# Side-chain changes in a minibinder against a putative restriction endonuclease domain

The starting design is a helical minibinder of 79 residues. Its second and third helices lie against a helix and nearby loops of the target, a putative restriction endonuclease domain-containing protein from the Terrabacteria group.

Target sequence: MVLGSRPPELEALIERRRLADADHHDEVWEGVLHMSPPPSHEHQSIAQQLAVLLDSLARSAGLEPLIQEFAVGESEQNYRVPDGGLHRPGASGVWHSTAALVIEIVSPGDQSWAKLPFYAEHGVDEVLIVDPAKRTVSWLALEEGEYRPIERSGLIELGPTTLAEQLNWP

Starting binder sequence: SKFEKYKAILKIQKKIFKKVTTVEEVRALSKAVFDAWDEIFNAPISPKEKKELLDDFDSLLMKIVAKLQEAEAEEEANQ

The two are predicted to dock like this:
């Protein structure tokens, strides 16, 4: 939770959401709080399908089981909460300095693509961006400090074309 | 109805939100949105209508938090 000089009504909102456990997907971008509304049915449908499709592939590749809620960052002052991800063995705790793969599912008004510089700075090897409204799958790999589209993951035996065909788009 | 009145207020405040840029303007909007929120909380409307309205107003307040921080950072950088 980002602290600062805010009007009392905004502090009250922040507190209400914290007490209701409604802030689990909120992010802090270099000290700026980004609050997330509850995900839509469409968002959750895609998220669940991705978890089913990717988890067995991750296990076959020697990665840890897929998790759907975690923070990438170093502190409460600067972190992102992707929609899911894959980790190499040995991951633990609340704060993850990196991830092998990060999953972002686009929602209206969403800033998924704007997170790429943050993930690159944290050495996230691959970013998978799924857009239910456009029915697109973008699979990106970190190369020389920038993300570039790829046709096949270097982490698991899957690529964007096959994934797009396997998704049951809502 | 009171429900439709509050929906109209929200629509106007959303338009204002798109226009405000300074810390002072954003703070003034924050107070106006919350005053409406407080009125709705105490309004004699159905629990379903109240929940829908309060959720919508909370959504706008959430956006105001981010915009206020951005406005504050911009004004500090220009000092």
């Amino acid at each position: 939770m980002v602290l600062g000089s805010r009007p009392p009504e905004l502090e009250a909102l922040i507190e209400r959401r914290r007490l209701a456990d409604a802030d689990h997907h909120d992010e802090v971008w270099e000290g700026v709080l980004h609050m997330s509304p509850p995900p839509s049915h469409e968002h959750q449908s895609i998220a669940q399908q991705l978890a089913v499709l990717l988890d067995s592939l991750a296990r076959s590749a020697g990665l840890e089981p897929l998790i759907q809620e975690f923070a990438v960052g170093e502190s409460e002052q600067n972190y992102r909460v992707p929609d899911g991800g894959l980790h190499r063995p040995g991951a633990s705790g609340v704060w993850h300095s990196t991830a092998a793969l990060v999953i972002e599912i686009v929602s209206p008004g969403d800033q998924s693509w704007a997170k790429l510089p943050f993930y690159a700075e944290h050495g996230v090897d691959e970013v998978l961006i799924v857009d239910p409204a456009k029915r697109t799958v973008s699979w990106l790999a970190l190369e020389e400090g920038e993300y570039r589209p790829i046709e096949r993951s270097g982490l698991i035996e899957l690529g964007p074309t096959t994934l797009a065909e396997q998704l049951n788009w809502p | 109805s009171k429900f439709e009145k509050y929906k109209a207020i929200l629509k106007i405040q959303k338009k204002i939100f798109k226009k405000v840029t300074t810390v002072e303007e954003v703070r003034a909007l924050s107070k106006a949105v919350f005053d409406a929120w407080d009125e709705i909380f105490n309004a004699p409307i159905s629990p379903k209508e109240k929940k829908e309205l309060l959720d919508d107003f909370d959504s706008l307040l959430m956006k105001i938090v981010a915009k206020l921080q951005e406005a504050e950072a911009e004004e500090e950088a220009n000092q």

All structures here are computer models, and the effects on binding are predicted from them, not measured.

On binder helix 2, R27 rests on target P7, S30, K31 and F34 gather around target E9, and W37 lies against target R16. On helix 3, D58 touches target L13 and forms a salt bridge with R16, while M62 fits against target R17, M35, S36 and P37. Further along, binder V65, L68 and Q69 meet target L10, P7 and V32, respectively.

Each mutant is compared with the parent sequence, meaning the best design up to that point.

## M62→V

What happens when valine replaces this helix 3 methionine?

Prediction: The modelled interface deteriorates. Binder M62 reaches target R17 and the loop residues M35, S36 and P37, whereas the mutant cannot be placed reliably. A short, branched valine may be unable to span that site.

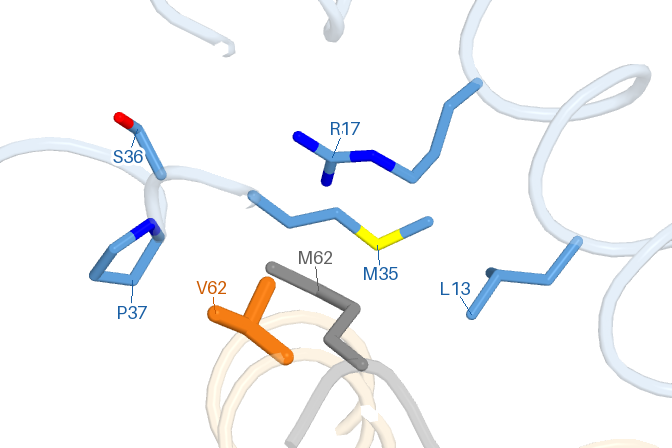
Binder M62→V near target L13, R17, M35, S36 and P37, with the old side chain in gray, the new one in orange and target residues in blue. These views use one predicted model apiece and draw its polar contacts as dashes; a bond that most other predictions lack is treated as absent in the text.

## L61→Y

How does tyrosine fare at position 61 of helix 3?

Prediction: The modelled interface deteriorates. Binder L61 only grazes target L10 and L13, and with tyrosine no dependable pose emerges. A bulky ring with a polar tip may fit poorly beside these leucines.

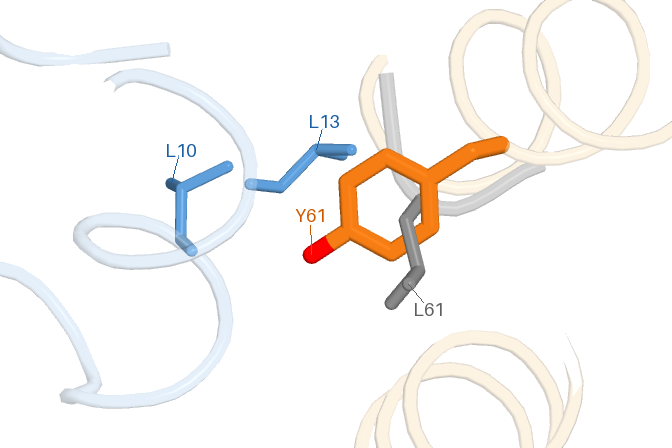
Binder L61→Y beside target L10 and L13.

## S30→N

What does asparagine do in place of this helix 2 serine?

Prediction: With this change, the modelled interface deteriorates. Binder S30 sits against target E9 and hydrogen-bonds to it. The mutant's placement is uncertain, perhaps because the larger amide cannot reproduce the geometry of the small hydroxyl.

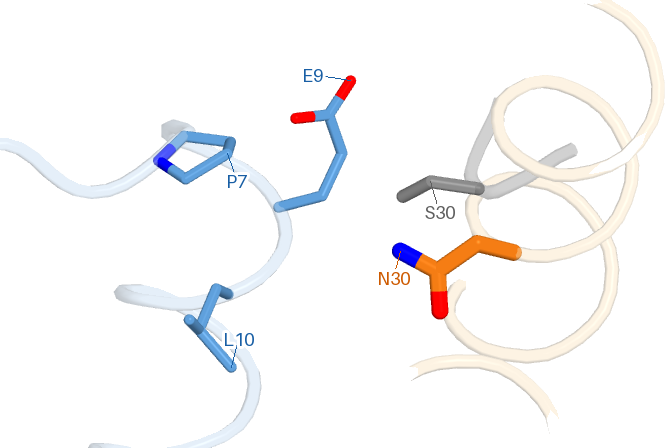
Binder S30→N with target P7, E9 and L10.

## S59→V

What follows when a serine in helix 3 becomes valine?

Prediction: The modelled interface improves greatly. Neither side chain makes a consistent target contact in this comparison, although binder V65 gains packing against target M35. The contacts alone do not explain so large an effect; a more hydrophobic residue might help helix 3 settle. S59→V is carried forward in the parent sequence.

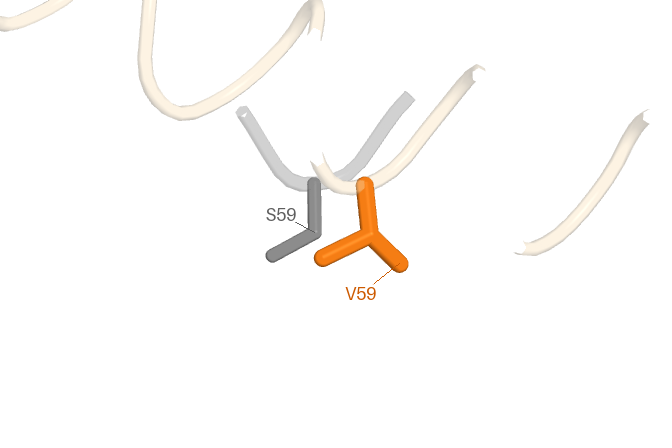
Binder S59→V, with no target residue near enough to be drawn.

## L61→A

What is the effect of alanine at position 61 of helix 3?

Prediction: The modelled interface deteriorates sharply. In the parent sequence, L61 now packs against target L10 and L13, but the mutant has no trustworthy pose. Alanine probably leaves a gap in this hydrophobic patch. Together with the tyrosine result, this suggests that leucine's size and shape matter.

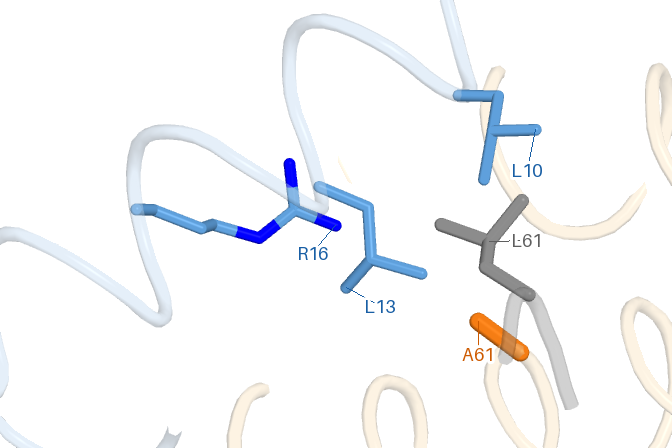
Binder L61→A near target L10, L13 and R16.

## M62→Y

How does an aromatic ring behave at position 62 of helix 3?

Prediction: The modelled interface deteriorates. Tyrosine keeps methionine's contacts with target R17, M35 and P37, adds L13 and S36, and hydrogen-bonds to R17. Binder V59 also reaches target P37. However, binder D58 loses its packing on target L13, and binder L61 and I64 lose theirs on target L10. The ring seems to make its local gains at its neighbours' expense.

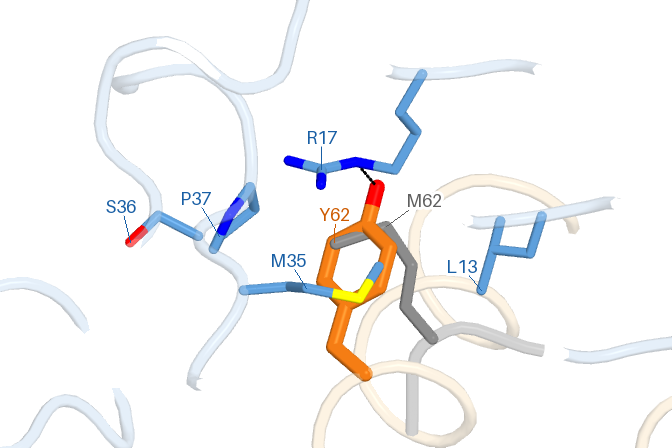
Binder M62→Y among target L13, R17, M35, S36 and P37.

## M62→L

What if the same methionine becomes leucine?

Prediction: The modelled interface deteriorates severely. Binder M62 lies against target R17, M35 and P37, while the leucine mutant finds no convincing placement. The two residues are similar in size and both hydrophobic, so methionine's reach and flexibility may be what counts.

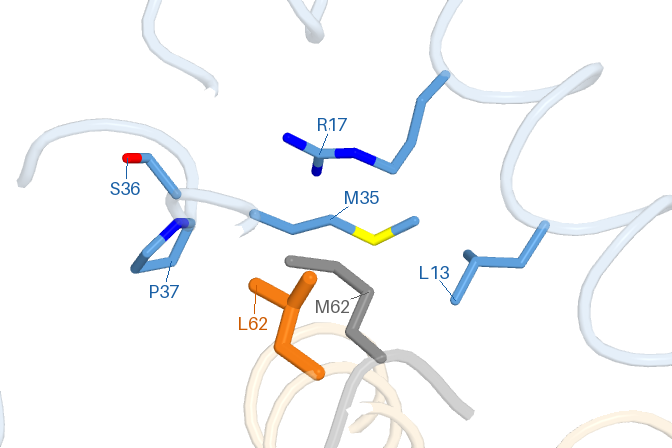
Binder M62→L with target L13, R17, M35, S36 and P37.

## R27→D

What does reversing the charge at position 27 of helix 2 do?

Prediction: The modelled interface deteriorates greatly. Binder R27 hydrogen-bonds to the backbone of target S5 and leans on P7; the mutant's pose is unresolved. Aspartate is shorter and lacks arginine's hydrogen-bond donors, and its negative charge may be unwelcome near target E9.

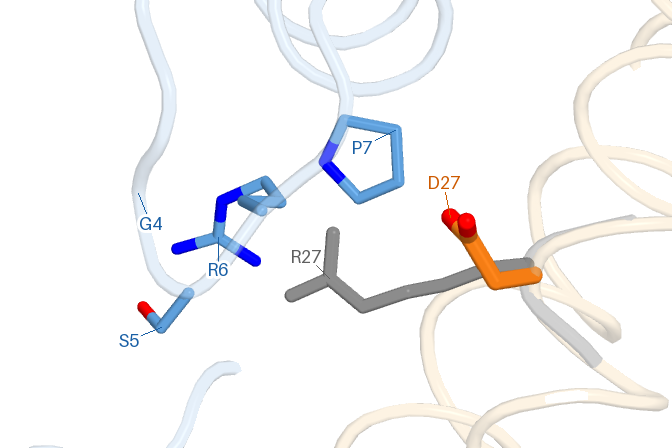
Binder R27→D, laid onto the parent's pose, near target G4, S5, R6 and P7.

## I64→V

Does it matter if this helix 3 isoleucine becomes valine?

Prediction: The modelled interface deteriorates markedly. Binder I64 touches target L10, and the mutant, just one carbon smaller, cannot be positioned with confidence. That carbon may help reach L10 or support the binder's own helix packing.

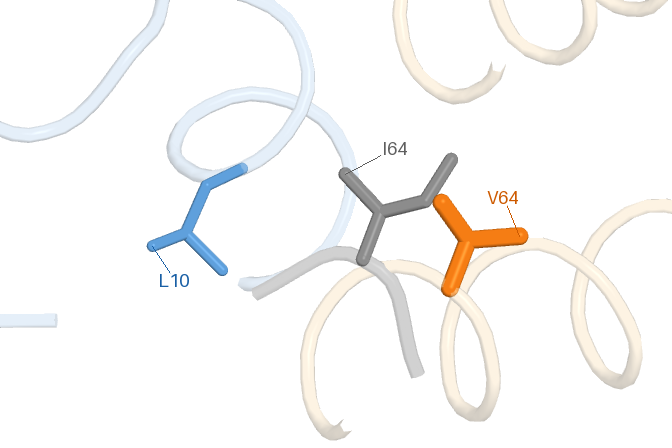
Binder I64→V beside target L10.

## M62→I

How does isoleucine compare with methionine at position 62 of helix 3?

Prediction: The modelled interface deteriorates by a wide margin. Isoleucine retains the contacts with target R17, M35 and P37 and adds S36, but the binder shifts. Its R27 loses both the hydrogen bond to target S5 and the packing on P7, and its S30 no longer hydrogen-bonds to target E9. Branching near the backbone may impose a fit that pulls helix 2 from these partners.

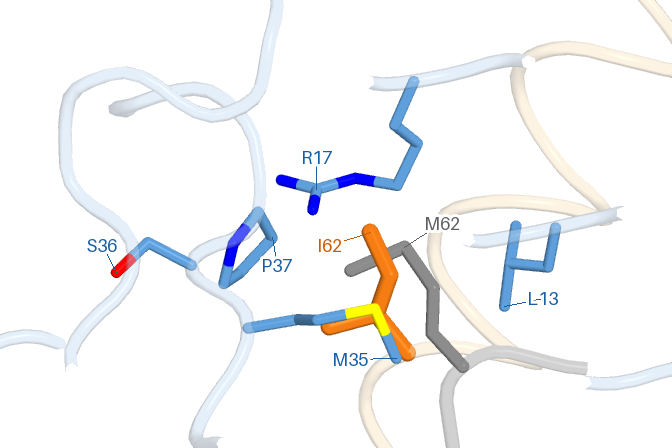
Binder M62→I among target L13, R17, M35, S36 and P37.

## E72→M

What happens when a glutamate late in helix 3 becomes methionine?

Prediction: The modelled interface improves. Binder E72 has no lasting target contact, whereas M72 packs against target P7, whose nonpolar ring plausibly suits a flexible hydrophobic partner. The pose also shifts. Binder R27 leaves target S5 and P7 to pack against E9 and form a salt bridge with it, binder F34 gains target A12, and binder S30 loses its hydrogen bond to E9. The benefit may come from both the new contact and this rearrangement. The parent sequence now carries S59→V + E72→M.

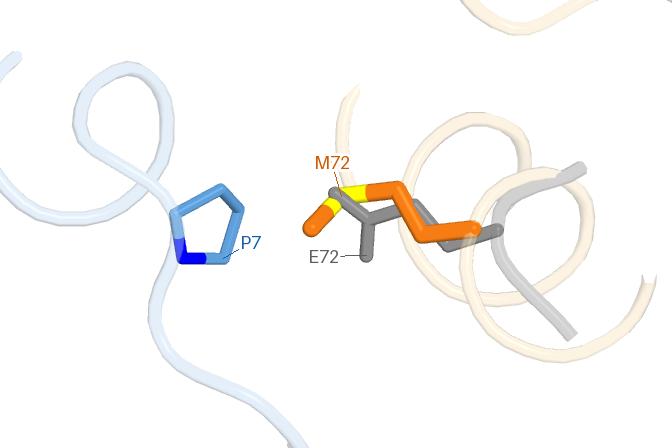
Binder E72→M beside target P7, with the old binder laid onto the new pose.

## Q69→I

What does isoleucine do in place of this helix 3 glutamine?

Prediction: The modelled interface is essentially unchanged. Binder Q69 hydrogen-bonds to the backbone of target S5 and rests on P7, and isoleucine keeps only the P7 contact. The bond may contribute little, or hydrophobic packing may offset its loss. The parent sequence keeps Q69.

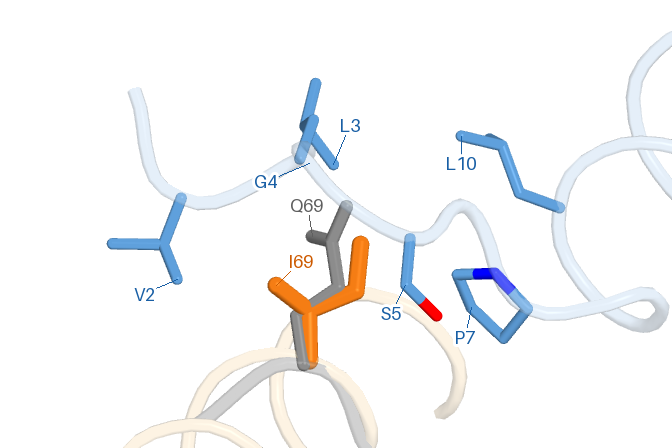
Binder Q69→I near target V2, L3, G4, S5, P7 and L10.

## V65→L

How does leucine fare at position 65 of helix 3?

Prediction: Here the modelled interface deteriorates. Binder V65 nestles against target E9, L10 and L13, while leucine touches L10 and M35. Binder R27 also loses its packing on target E9, and binder Q69 loses its contacts with target S5 and P7. The longer side chain probably disturbs a close fit against the target helix.

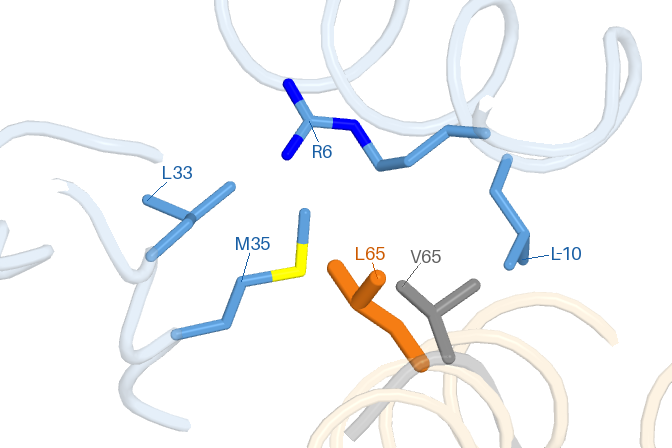
Binder V65→L near target R6, L10, L33 and M35, with the old binder laid onto the new pose.

## F41→M

What follows when this helix 2 phenylalanine becomes methionine?

Prediction: The modelled interface holds about level. Binder F41 lies against target L19, whereas methionine merely brushes A20, and binder V65 loses contact with target L13. These losses carry no clear cost, which suggests that the ring is dispensable. F41 stays in the parent sequence.

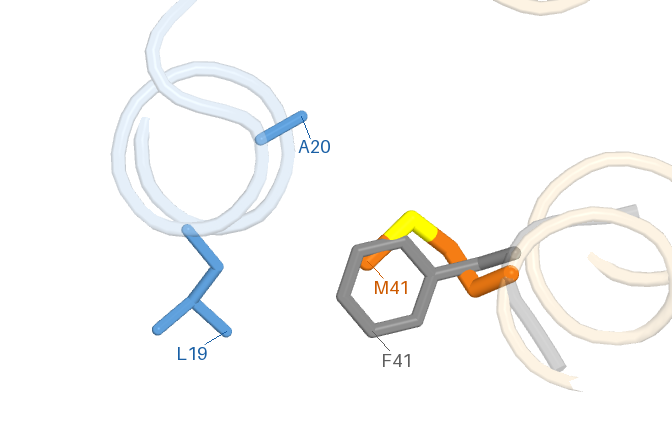
Binder F41→M beside target L19 and A20.

## R27→Y

What is the effect of tyrosine at position 27 of helix 2?

Prediction: The modelled interface deteriorates steeply. In the parent sequence, R27 lies along target E9 and pairs with its charge; the mutant yields no reliable pose. Tyrosine, like aspartate, lacks a positive charge on a long flexible chain, which may explain why both fare poorly.

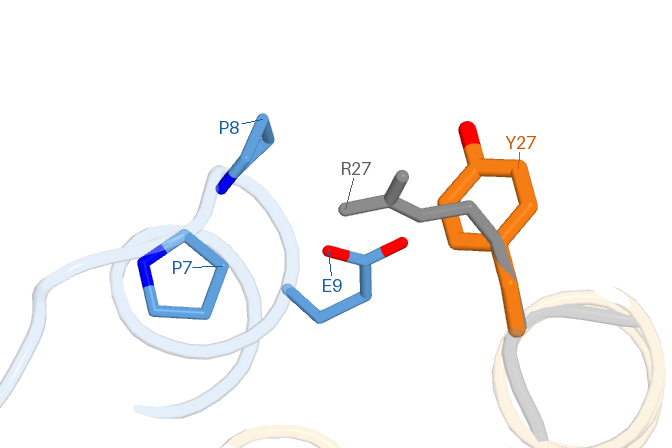
Binder R27→Y, laid onto the parent's pose, near target P7, P8 and E9.

## Q69→M

How does methionine compare with glutamine at position 69 of helix 3?

Prediction: The modelled interface stays much the same. Like isoleucine, methionine keeps the packing on target P7 and gives up the hydrogen bond to the S5 backbone, again suggesting that this bond is optional. The change is not carried forward.

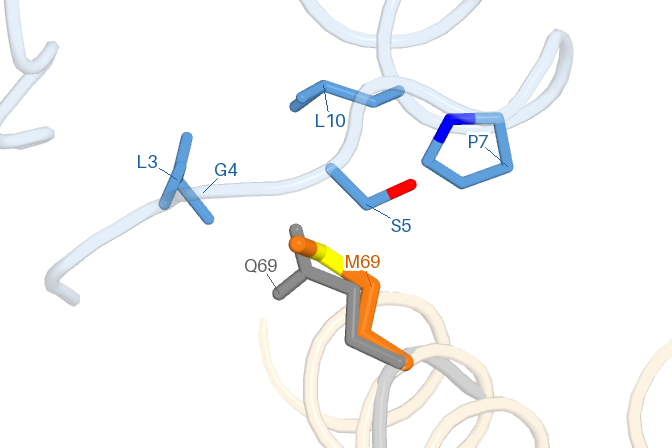
Binder Q69→M near target L3, G4, S5, P7 and L10.

## S59→V + E72→M

The best design of the series carries S59→V + E72→M. Its modelled interface improves greatly on that of the starting design and is predicted with confidence.

Final binder sequence: SKFEKYKAILKIQKKIFKKVTTVEEVRALSKAVFDAWDEIFNAPISPKEKKELLDDFDVLLMKIVAKLQEAMAEEEANQ

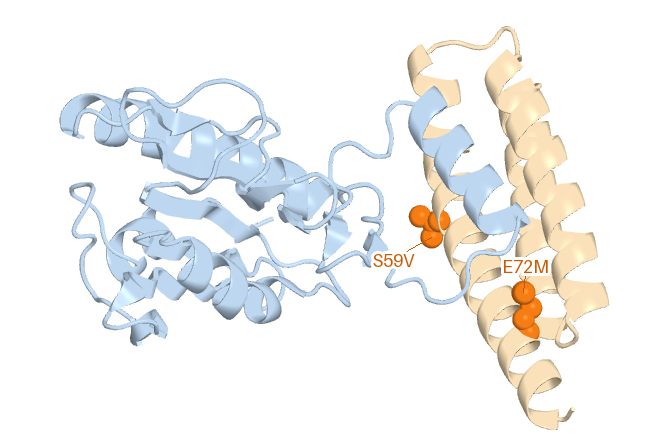
The whole final complex, with the target in pale blue, the binder in pale orange and the side chains from S59→V + E72→M as orange spheres.

## What this target wants from a binder

The predictions favor closely fitted hydrophobic side chains along binder helix 3. In the final model, L61 meets target L13, V65 meets target E9, L10 and L13, and M62 meets target M1, M35 and P37. Methionine is preferred to glutamate at position 72, where it joins binder L68 and Q69 around target P7. Valine is strongly preferred to serine at position 59, although its contact with target P38 appears only in the later pose.

Charged binder residues complement this packing: R27 pairs with target E9, D38 with target R16, and D58 with target R17. The rings of binder F34 and W37 cover the target helix. Of these five positions only 27 is varied, and there the predictions strongly favor arginine over aspartate or tyrosine. There is more freedom at binder position 41, which accepts methionine, and at 69, which accepts isoleucine or methionine.

The predictions argue against branched or aromatic replacements for M62, alanine or tyrosine at 61, shortening I64 and enlarging V65, as well as asparagine at 30 in the starting design. They favor side chains that fit without displacing their neighbours, since extra contacts at one position can come with losses across the rest of the interface.